# Side-chain replacements in an antibody Fv against 6-carboxy-5,6,7,8-tetrahydropterin synthase

The target was 6-carboxy-5,6,7,8-tetrahydropterin synthase.

Target sequence: MELKVHKLHYYLNSRHSIDNSIENAHSHTFSVGLYIEDKNNEKFLNIKKVNKVVSKYLNQFRGVLLNHKPAFQDRIPTIEHIGDLFYEELRLILMEHNYNLIQLDICENPLQIYSVSDRLW

Starting Fv, with heavy (H:) and light (L:) chains each numbered sequentially: VH: QVQLVQSGAEVKKPGSSVKVSCKASGYSIDDLYLNWVRQAPGQGLEWIGQIDGEDGETNYNAKFQGRVTITVDKSTTTAYMELSSLRSEDTAVYFCAGRLNFIPESQITYWGQGTTVTVSS VL: DIQMTQSPSSLSASVGDRVTITCKASQDINKRLAWYQQKPGKAPKFLIYYASSRAWGVPDRFSGSGSGTDFTLTISSLQPEDFATYFCQQGLSKPITFGQGTKLEIK

Predicted structure:
């Protein structure tokens, strides 16, 4: 059975500290990739709407120190924890619009990609 | 800061309809889900449905499906909730309630002042 | 539907007391939990989001905690203006559902 998805790609400039100290905070350009399936089995994805919603979500984190966001009170914003949060929240947001977020990829360096998915594929 | 201002109190007879307005200001209506929540006298809060201010997409509580219509007029930045086939048990205060349409559901932050609808014979 | 159960249904306390109100979800809601204060004849007021984050302008005496299915709202030193009904709300899935409320009365 083929899995057919649209892959959408986004950049996010933000800061994080893996030891929770401001003096060790680093600025990064994160690459965020989303693999999206239309739950209604339709052949057409409204890419404009999806891009607007995802961009608005990501803009909340643009140019901020991630360690200070409420979502990172209980976990340090490592690339893995950022990826987990973004997958969880974007999945909920997109599900409300009848889209299934199959997978999220995040990386600071294109040679090291962290992926979160709801399935093996 | 989002402000939600609702229309005035209504007295209606059973079998009729009511249309309550909610004017949004201080934020782009394109960035809002506008929710309707009611509270019968001495009771808790009951979610009726929502509309996406961006594209007019609606979601209704199944309890009200077929009797409720939620709309938005972007030119006046006003949302409307129309409830038809009114019964005495529809007597309640109806609140317009806003949240950002690009964040998870847990953050409903803006409330109108409420509109009292009384249904009596 | 996700059911939200609050306890107690009502509570009497004195000014200066520490008050704790609990909210239990019928399933894990991944900290998608908000708290509201409502005074008679008024709209609900947003207090807490993401289980423990205070909304802008909410006094430090209000704090939220919890994860999974079990959540608490704590008022560390009760003030006269805190006399109200408090609601929790899950925001994980539709329909959006609220707890039945906890009425806080001053002795």
């Amino acid at each position: 059975m083929e899995l057919k998805v649209h892959k959408l790609h986004y950049y996010l400039n933000s800061r994080h500290s893996i030891d929770n100290s401001i003096e060790n905070a680093h600025s990064h350009t994160f690459s965020v990739g989303l693999y999206i399936e239309d739950k209604n089995n339709e052949k057409f994805l409204n890419i404009k709407k999806v891009n607007k919603v995802v961009s608005k979500y990501l803009n909340q984190f643009r140019g901020v120190l991630l360690n200070h966001k409420p979502a990172f009170q209980d976990r340090i914003p490592t690339i893995e924890h950022i990826g987990d949060l973004f997958y969880e929240e974007l999945r909920l947001i997109l599900m409300e619009h009848n889209y299934n977020l199959i997978q999220l990829d995040i990386c600071e360096n294109p040679l090291q990609i962290y992926s979160v998915s709801d399935r093996l594929w | 800061q989002v402000q939600l201002v609702q229309s005035g109190a209504e007295v209606k007879k059973p079998g009729s309809s009511v249309k309550v307005s909610c004017k949004a200001s201080g934020y782009s209506i394109d960035d809002l889900y506008l929710n309707w929540v009611r509270q019968a006298p001495g009771q808790g809060l009951e979610w009726i449905g929502q509309i996406d201010g961006e594209d007019g997409e609606t979601n209704y509580n199944a309890k009200f499906q077929g009797r409720v219509t939620i709309t938005v007029d972007k030119s006046t930045t006003t949302a409307y909730m129309e409830l038809s086939s009114l019964r005495s048990e529809d007597t309640a205060v109806y609140f317009c309630a806003g949240r950002l349409n690009f964040i998870p559901e847990s953050q409903i932050t803006y409330w109108g002042q409420g509109t009292t609808v009384t249904v009596s014979s | 539907d996700i059911q939200m159960t609050q306890s107690p249904s009502s509570l009497s306390a004195s000014v200066g007391d520490r008050v704790t109100i609990t909210c239990k979800a019928s399933q894990d809601i991944n900290k998608r939990l908000a708290w509201y204060q409502q005074k008679p004849g008024k709209a609900p007021k947003f207090l807490i989001y993401y289980a423990s984050s205070r909304a802008w302008g909410v006094p430090d005496r209000f704090s939220g905690s919890g994860s999974g299915t079990d959540f608490t709202l704590t008022i560390s030193s009760l003030q006269p203006e805190d006399f109200a009904t408090y609601f929790c709300q899950q925001g994980l899935s539709k329909p959006i559902t609220f707890g039945q409320g906890t009425k806080l009365e001053i002795k």

All structures and changes in binding described here were predicted by computation, and none was measured.

## Trial 1: H:Glu105Pro

H:Glu105Pro, in CDR-H3, ranked higher than the starting design and became the running best. The glutamate had no stable partner, whereas proline rested against target Glu96. Removing a negative charge near that carboxylate, and perhaps stiffening the loop, may have outweighed the loss of the salt bridge from H:Glu54 to target Lys56.

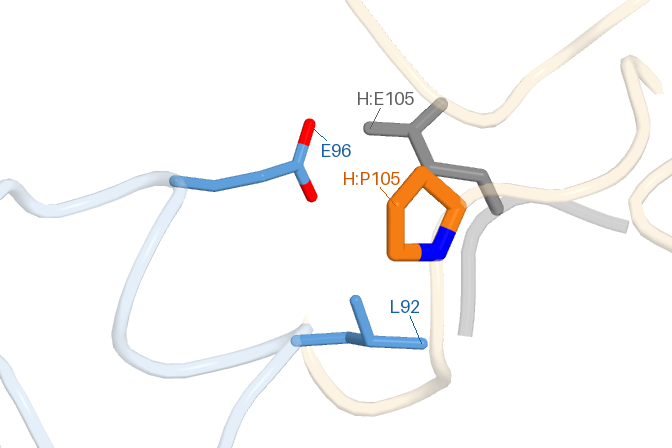
H:Glu105Pro is shown near target Leu92 and Glu96, with the old side chain gray, the new one orange and target residues blue. The close-ups each come from a single predicted structure, whose polar contacts are dashed; only those that persist from model to model count as bonds in the text.

## Trial 2: H:Asp55Leu + H:Phe102Ser + H:Ile103Ala + H:Pro104Thr

These replacements, one in CDR-H2 and the rest in CDR-H3, brought a predicted loss. H:Leu55 touched target Lys49 but could not keep the aspartate's salt bridge. H:Ser102 exchanged ring packing against target Lys56 for a backbone hydrogen bond to Gln60. H:Ala103 only grazed target Ile93, and H:Thr104 lost the proline's contact with it. Weaker charge pairing and thinner packing could both have contributed.

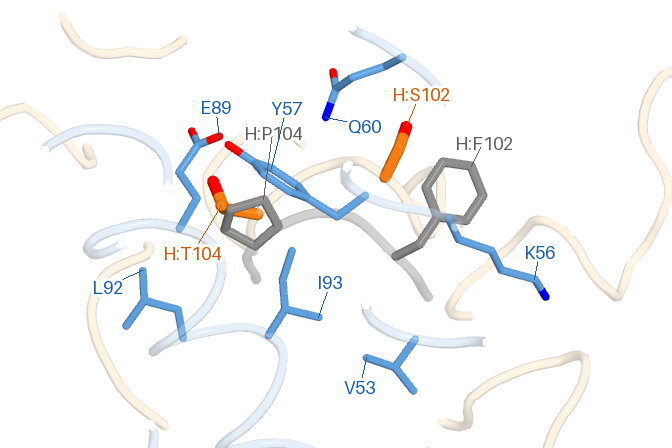
H:Phe102Ser and H:Pro104Thr are shown with target residues including Lys56, Gln60, Glu89 and Ile93.

## Trial 3: H:Asp52Tyr + H:Glu57Thr + H:Ile103Met + L:Tyr50Asn

This combination ranked below the running best. In CDR-H2, H:Tyr52 lay against target His97 in place of a salt bridge to Lys49, and H:Thr57 lost the glutamate's faint contacts. H:Met103 packed against target Gln60, and L:Asn50, in CDR-L2, gained a hydrogen bond to target Glu89. The new contacts apparently did not repay what was lost, though this trial could not apportion the cost.

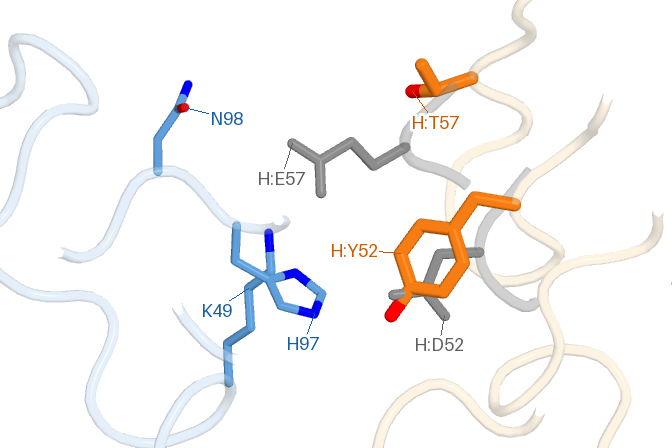
H:Asp52Tyr and H:Glu57Thr are shown with target Lys49, His97 and Asn98.

## Trial 4: H:Arg99Pro

H:Arg99Pro caused a large predicted loss. The arginine, at the base of CDR-H3, had formed a salt bridge with target Glu96; with proline, the Fv could not be placed reliably on the target. Proline removes both the charge and a backbone hydrogen-bond donor, so it may also have distorted the loop.

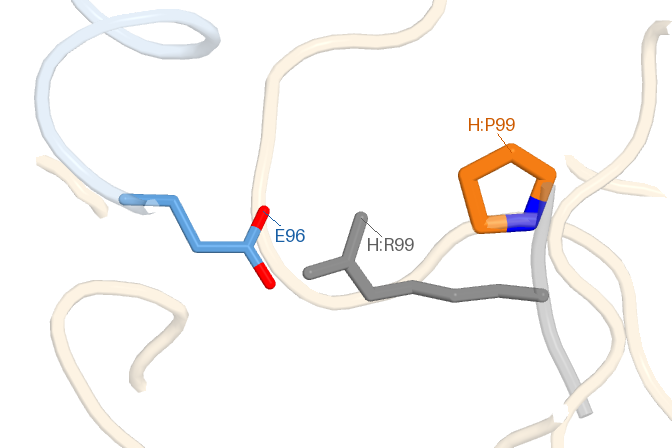
H:Arg99Pro is shown with target Glu96.

## Trial 5: H:Asp31Leu

With H:Asp31Leu in CDR-H1, the design ranked lower. Aspartate had paired with target Lys56, while leucine found no lasting contact. H:Glu54 took up that lysine, but H:Asp52 lost its bridge to target Lys49. This lysine-rich helix seemed to suit a carboxylate at H:31 better than a hydrocarbon.

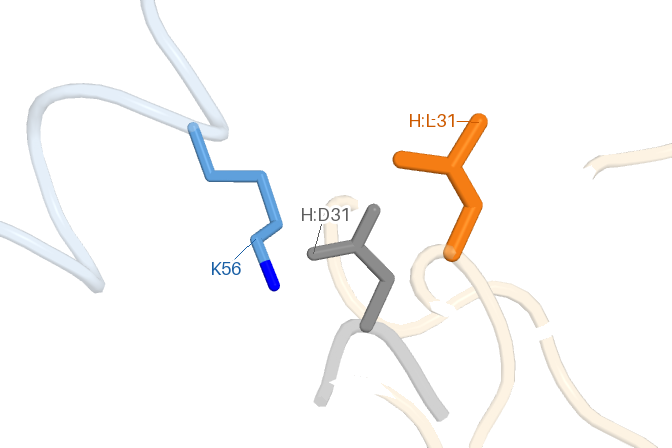
H:Asp31Leu is shown with target Lys56.

## Trial 6: H:Arg99Lys

H:Arg99Lys gave a predicted loss. Lysine kept the salt bridge to target Glu96, and H:Glu57 gained one to target Lys43, so the contacts did not explain the result. Arginine's flat guanidinium group may hold a carboxylate, or support the loop, better than a lysine amine does.

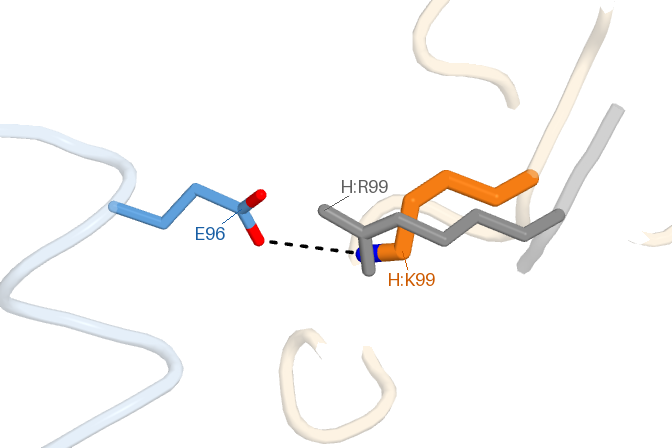
H:Arg99Lys is shown with target Glu96.

## Trial 7: H:Pro104Leu

H:Pro104Leu ranked far below the running best. Leucine preserved the proline's packing against target Glu89 and Ile93 and also reached Leu92, so lost contact was not the explanation. The proline ring may instead have mattered for holding CDR-H3 in shape.

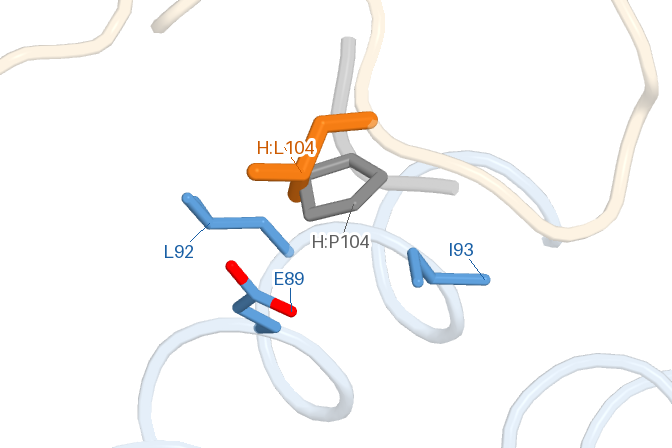
H:Pro104Leu is shown with target Glu89, Leu92 and Ile93.

## Trial 8: H:Tyr33Glu

A large predicted loss followed H:Tyr33Glu in CDR-H1. The tyrosine had lain against target Glu96 and hydrogen-bonded to His97, and without it the model found no dependable arrangement of the complex. Glutamate removed the aromatic surface and probably put like charges close together.

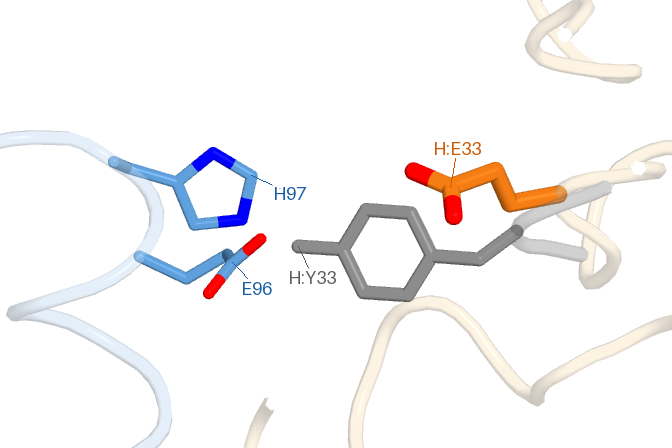
H:Tyr33Glu is shown with target Glu96 and His97.

## Trial 9: H:Asp52Tyr

On its own, H:Asp52Tyr ranked lower. As in trial 3, the ring met target His97 and the salt bridge to Lys49 disappeared. H:Phe102 gained contact with target Tyr57, but H:Pro104 slipped from Ile93. A small acid appeared to fit here better than a bulky ring, which may have shifted neighbouring loops.

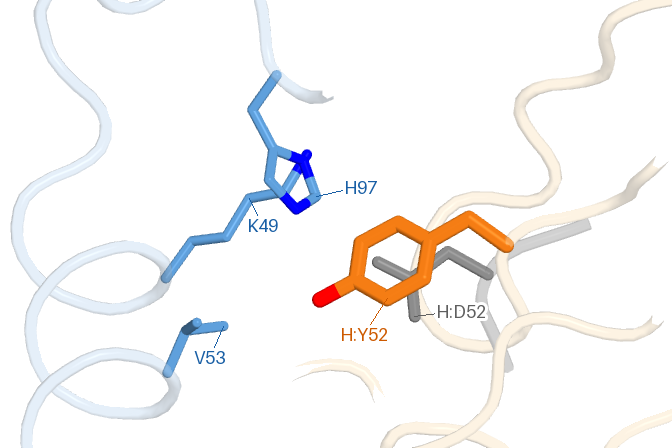
H:Asp52Tyr is shown with target Lys49, Val53 and His97.

## Trial 10: H:Arg99Leu

The result of H:Arg99Leu was a predicted loss. Leucine offered nothing in place of the salt bridge to target Glu96, and H:Tyr33 also lost its packing against that residue. Since lysine had fallen short too, the position seemed to need arginine's shape as well as its charge.

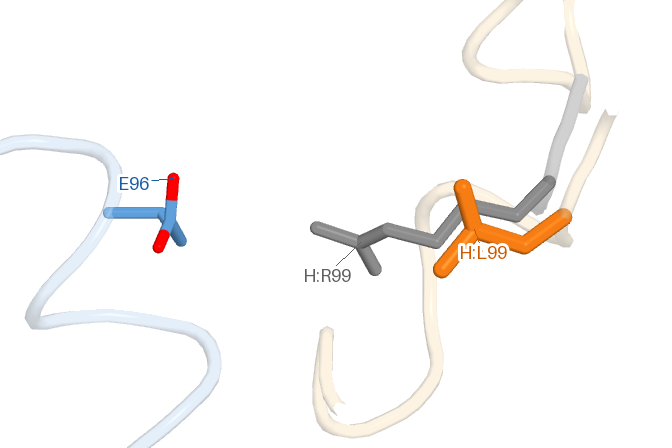
H:Arg99Leu is shown with target Glu96.

## Trial 11: H:Asn101Asp

H:Asn101Asp, in CDR-H3, lowered the ranking. Both side chains only brushed target Val53, Ile93 and His97, while elsewhere some polar contacts formed and H:Pro105 lost touch with target Glu96. The contacts gave no clear cause, but a charge without a partner may be costly beside nonpolar residues.

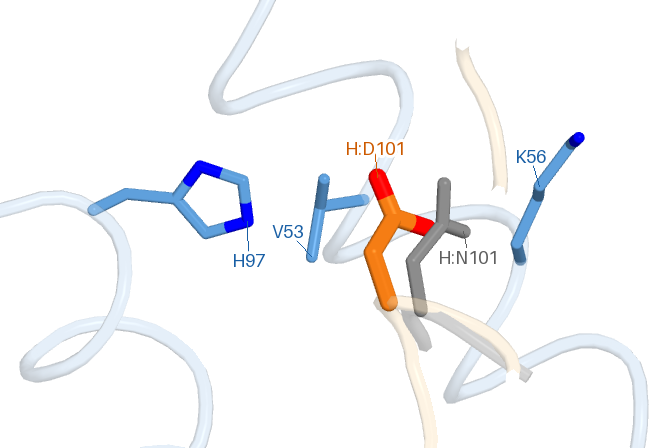
H:Asn101Asp is shown with target Val53, Lys56 and His97.

## Trial 12: H:Glu54Gln

H:Glu54Gln, in CDR-H2, ranked lower than the running best. The salt bridge to target Lys52 gave way to packing against that lysine and a hydrogen bond to Lys56. H:Asp52 also lost its bridge to target Lys49. The amide's contacts apparently fell short of replacing the charge pairing.

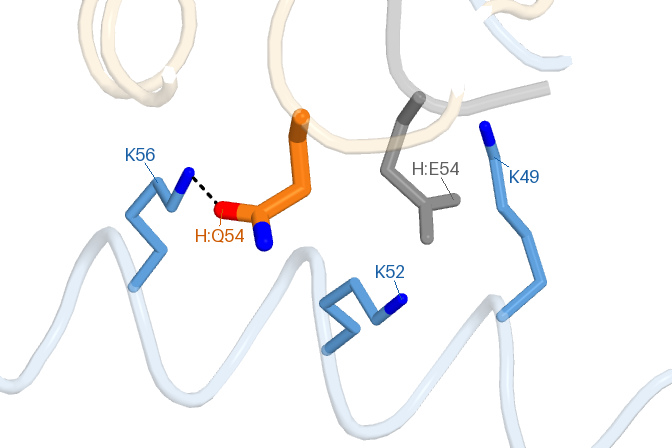
H:Glu54Gln is shown with target Lys49, Lys52 and Lys56.

## Trial 13: H:Pro104Asn

For H:Pro104Asn, the predicted loss was large. Proline had sat against target Glu89 and Ile93, whereas the asparagine variant had no trustworthy modelled position. With both a polar and a nonpolar substitute ranking far lower, proline's compact shape and backbone restraint seemed the likely requirement.

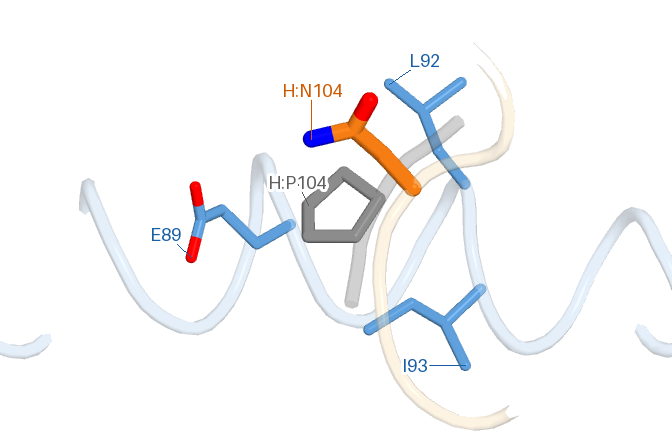
H:Pro104Asn is shown with target Glu89, Leu92 and Ile93.

## Trial 14: H:Glu54Tyr

H:Glu54Tyr produced a predicted gain and became the running best. Tyrosine gave up the salt bridge to target Lys52 but lay against both Lys49 and Lys52. The latter found new partners in H:Asp31, H:Asn101 and the backbone of H:Asp30. An aromatic ring can cover the hydrocarbon stems of lysines while leaving their charged tips available, which may explain why it did better than glutamine.

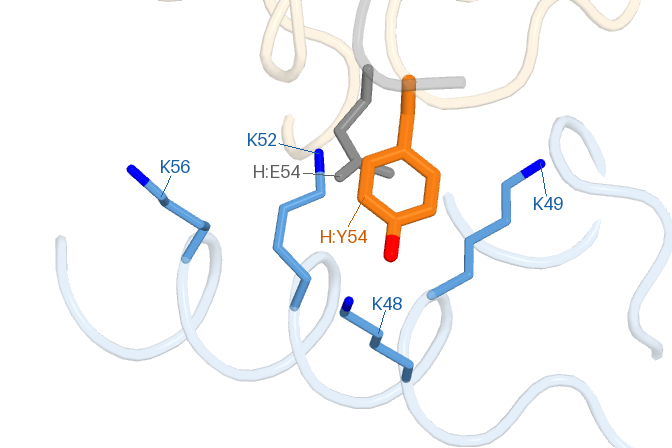
H:Glu54Tyr is shown with target Lys48, Lys49, Lys52 and Lys56.

## Trial 15: H:Glu57Lys + H:Phe102Tyr + L:Asn30Asp + L:Arg32Leu

Together these replacements ranked higher, and all were carried forward. H:Lys57 lost the glutamate's salt bridge to target Lys49 and hydrogen bond to Asn98, while H:Tyr102 kept the ring contacts with target Val53 and Lys56. In CDR-L1, L:Asp30 lost a hydrogen bond to target Glu88, and L:Leu32 took over the arginine's contact with target Leu92. Leucine is a natural partner for that nonpolar residue, but the contacts did not explain the predicted gain, and no single replacement could be credited.

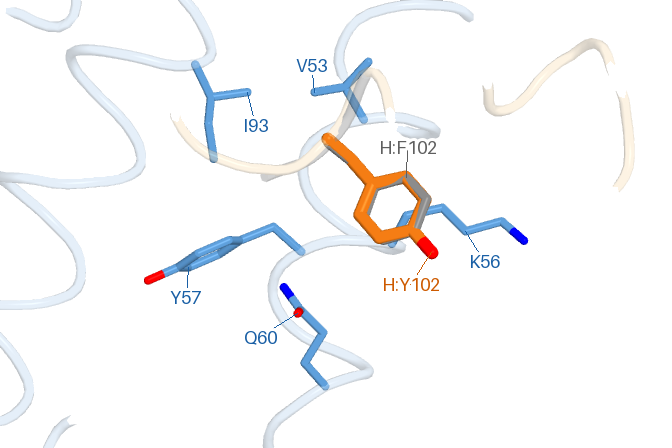
H:Phe102Tyr is shown with target Val53, Lys56, Tyr57, Gln60 and Ile93.

## Trial 16: H:Leu34Phe

H:Leu34Phe left the ranking essentially unchanged and was not kept. Neither side chain at this CDR-H1 position made steady contact with the target, which may explain the indifference. A new hydrogen bond from H:Lys57 to target Asn40 brought no evident benefit.

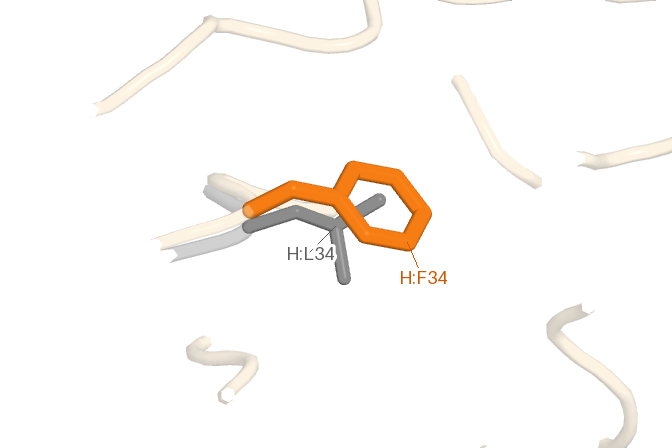
H:Leu34Phe is shown with no target residue near enough to be drawn.

## Trial 17: H:Tyr33Asn + H:Gln50Tyr + H:Pro104Tyr + H:Pro105Trp

This set ranked far lower than the running best, and the complex could not be modelled with confidence. H:Tyr33 had engaged target Glu96 and His97, while H:Gln50, in CDR-H2, had only skimmed Glu96. The two prolines had covered target Glu89, Leu92, Ile93 and Glu96. Losing the tyrosine and placing large rings where the prolines had fitted could each have been disruptive, but their effects were not separable.

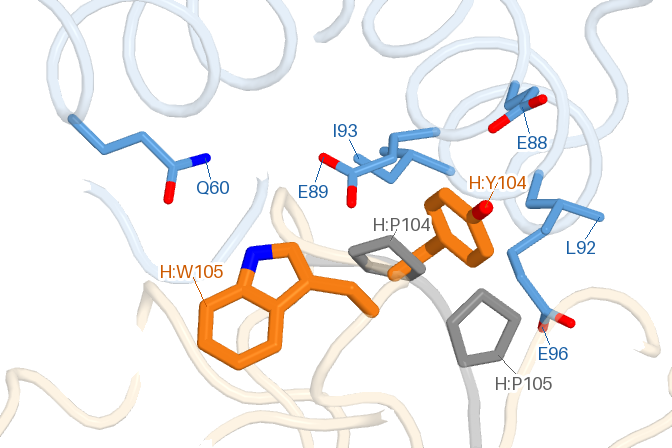
H:Pro104Tyr and H:Pro105Trp are shown with target residues including Glu89, Leu92, Ile93 and Glu96.

## The overall best design

The design from trial 15 was the overall best, ranking far above the start with a confidently predicted interface. It carried H:Glu54Tyr + H:Glu57Lys + H:Phe102Tyr + H:Glu105Pro + L:Asn30Asp + L:Arg32Leu.

Final sequence: VH: QVQLVQSGAEVKKPGSSVKVSCKASGYSIDDLYLNWVRQAPGQGLEWIGQIDGYDGKTNYNAKFQGRVTITVDKSTTTAYMELSSLRSEDTAVYFCAGRLNYIPPSQITYWGQGTTVTVSS VL: DIQMTQSPSSLSASVGDRVTITCKASQDIDKLLAWYQQKPGKAPKFLIYYASSRAWGVPDRFSGSGSGTDFTLTISSLQPEDFATYFCQQGLSKPITFGQGTKLEIK

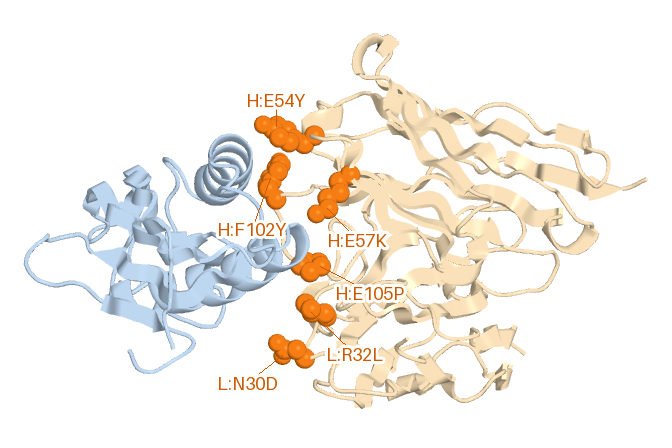
The whole final complex is shown with the target pale blue, the binder pale orange and the side chains that differ from the start as orange spheres.

## What the predictions favored

Along the target helix bearing Lys49, Lys52 and Lys56, the predictions favored acids combined with aromatic rings. Aspartates at H:31 and H:52 supplied salt bridges, as did H:Asp55, although it was never varied alone. Tyrosine at H:54 covered the lysines and outranked both glutamate and glutamine. The ring at H:102 lay over target Val53 and Lys56, and a neutral asparagine was preferred at H:101.

On the helical stretch from target Glu89 to His97, the predictions favored arginine at H:99 to pair with Glu96 and tyrosine at H:33 to engage Glu96 and His97. L:Lys94 also paired with target Glu96 but was untested. Prolines were preferred at H:104 and H:105, against the surface around target Leu92 and Ile93, with L:Leu32 alongside.

The changes to avoid were replacing H:Tyr33, H:Arg99 or H:Pro104, even with residues that kept similar contacts, exchanging the aspartates at H:31 and H:52 for bulky uncharged side chains, and placing acids at H:33, H:101 or H:105. Added contacts alone did not ensure a predicted gain; side-chain shape and the preservation of existing partnerships appeared to matter more.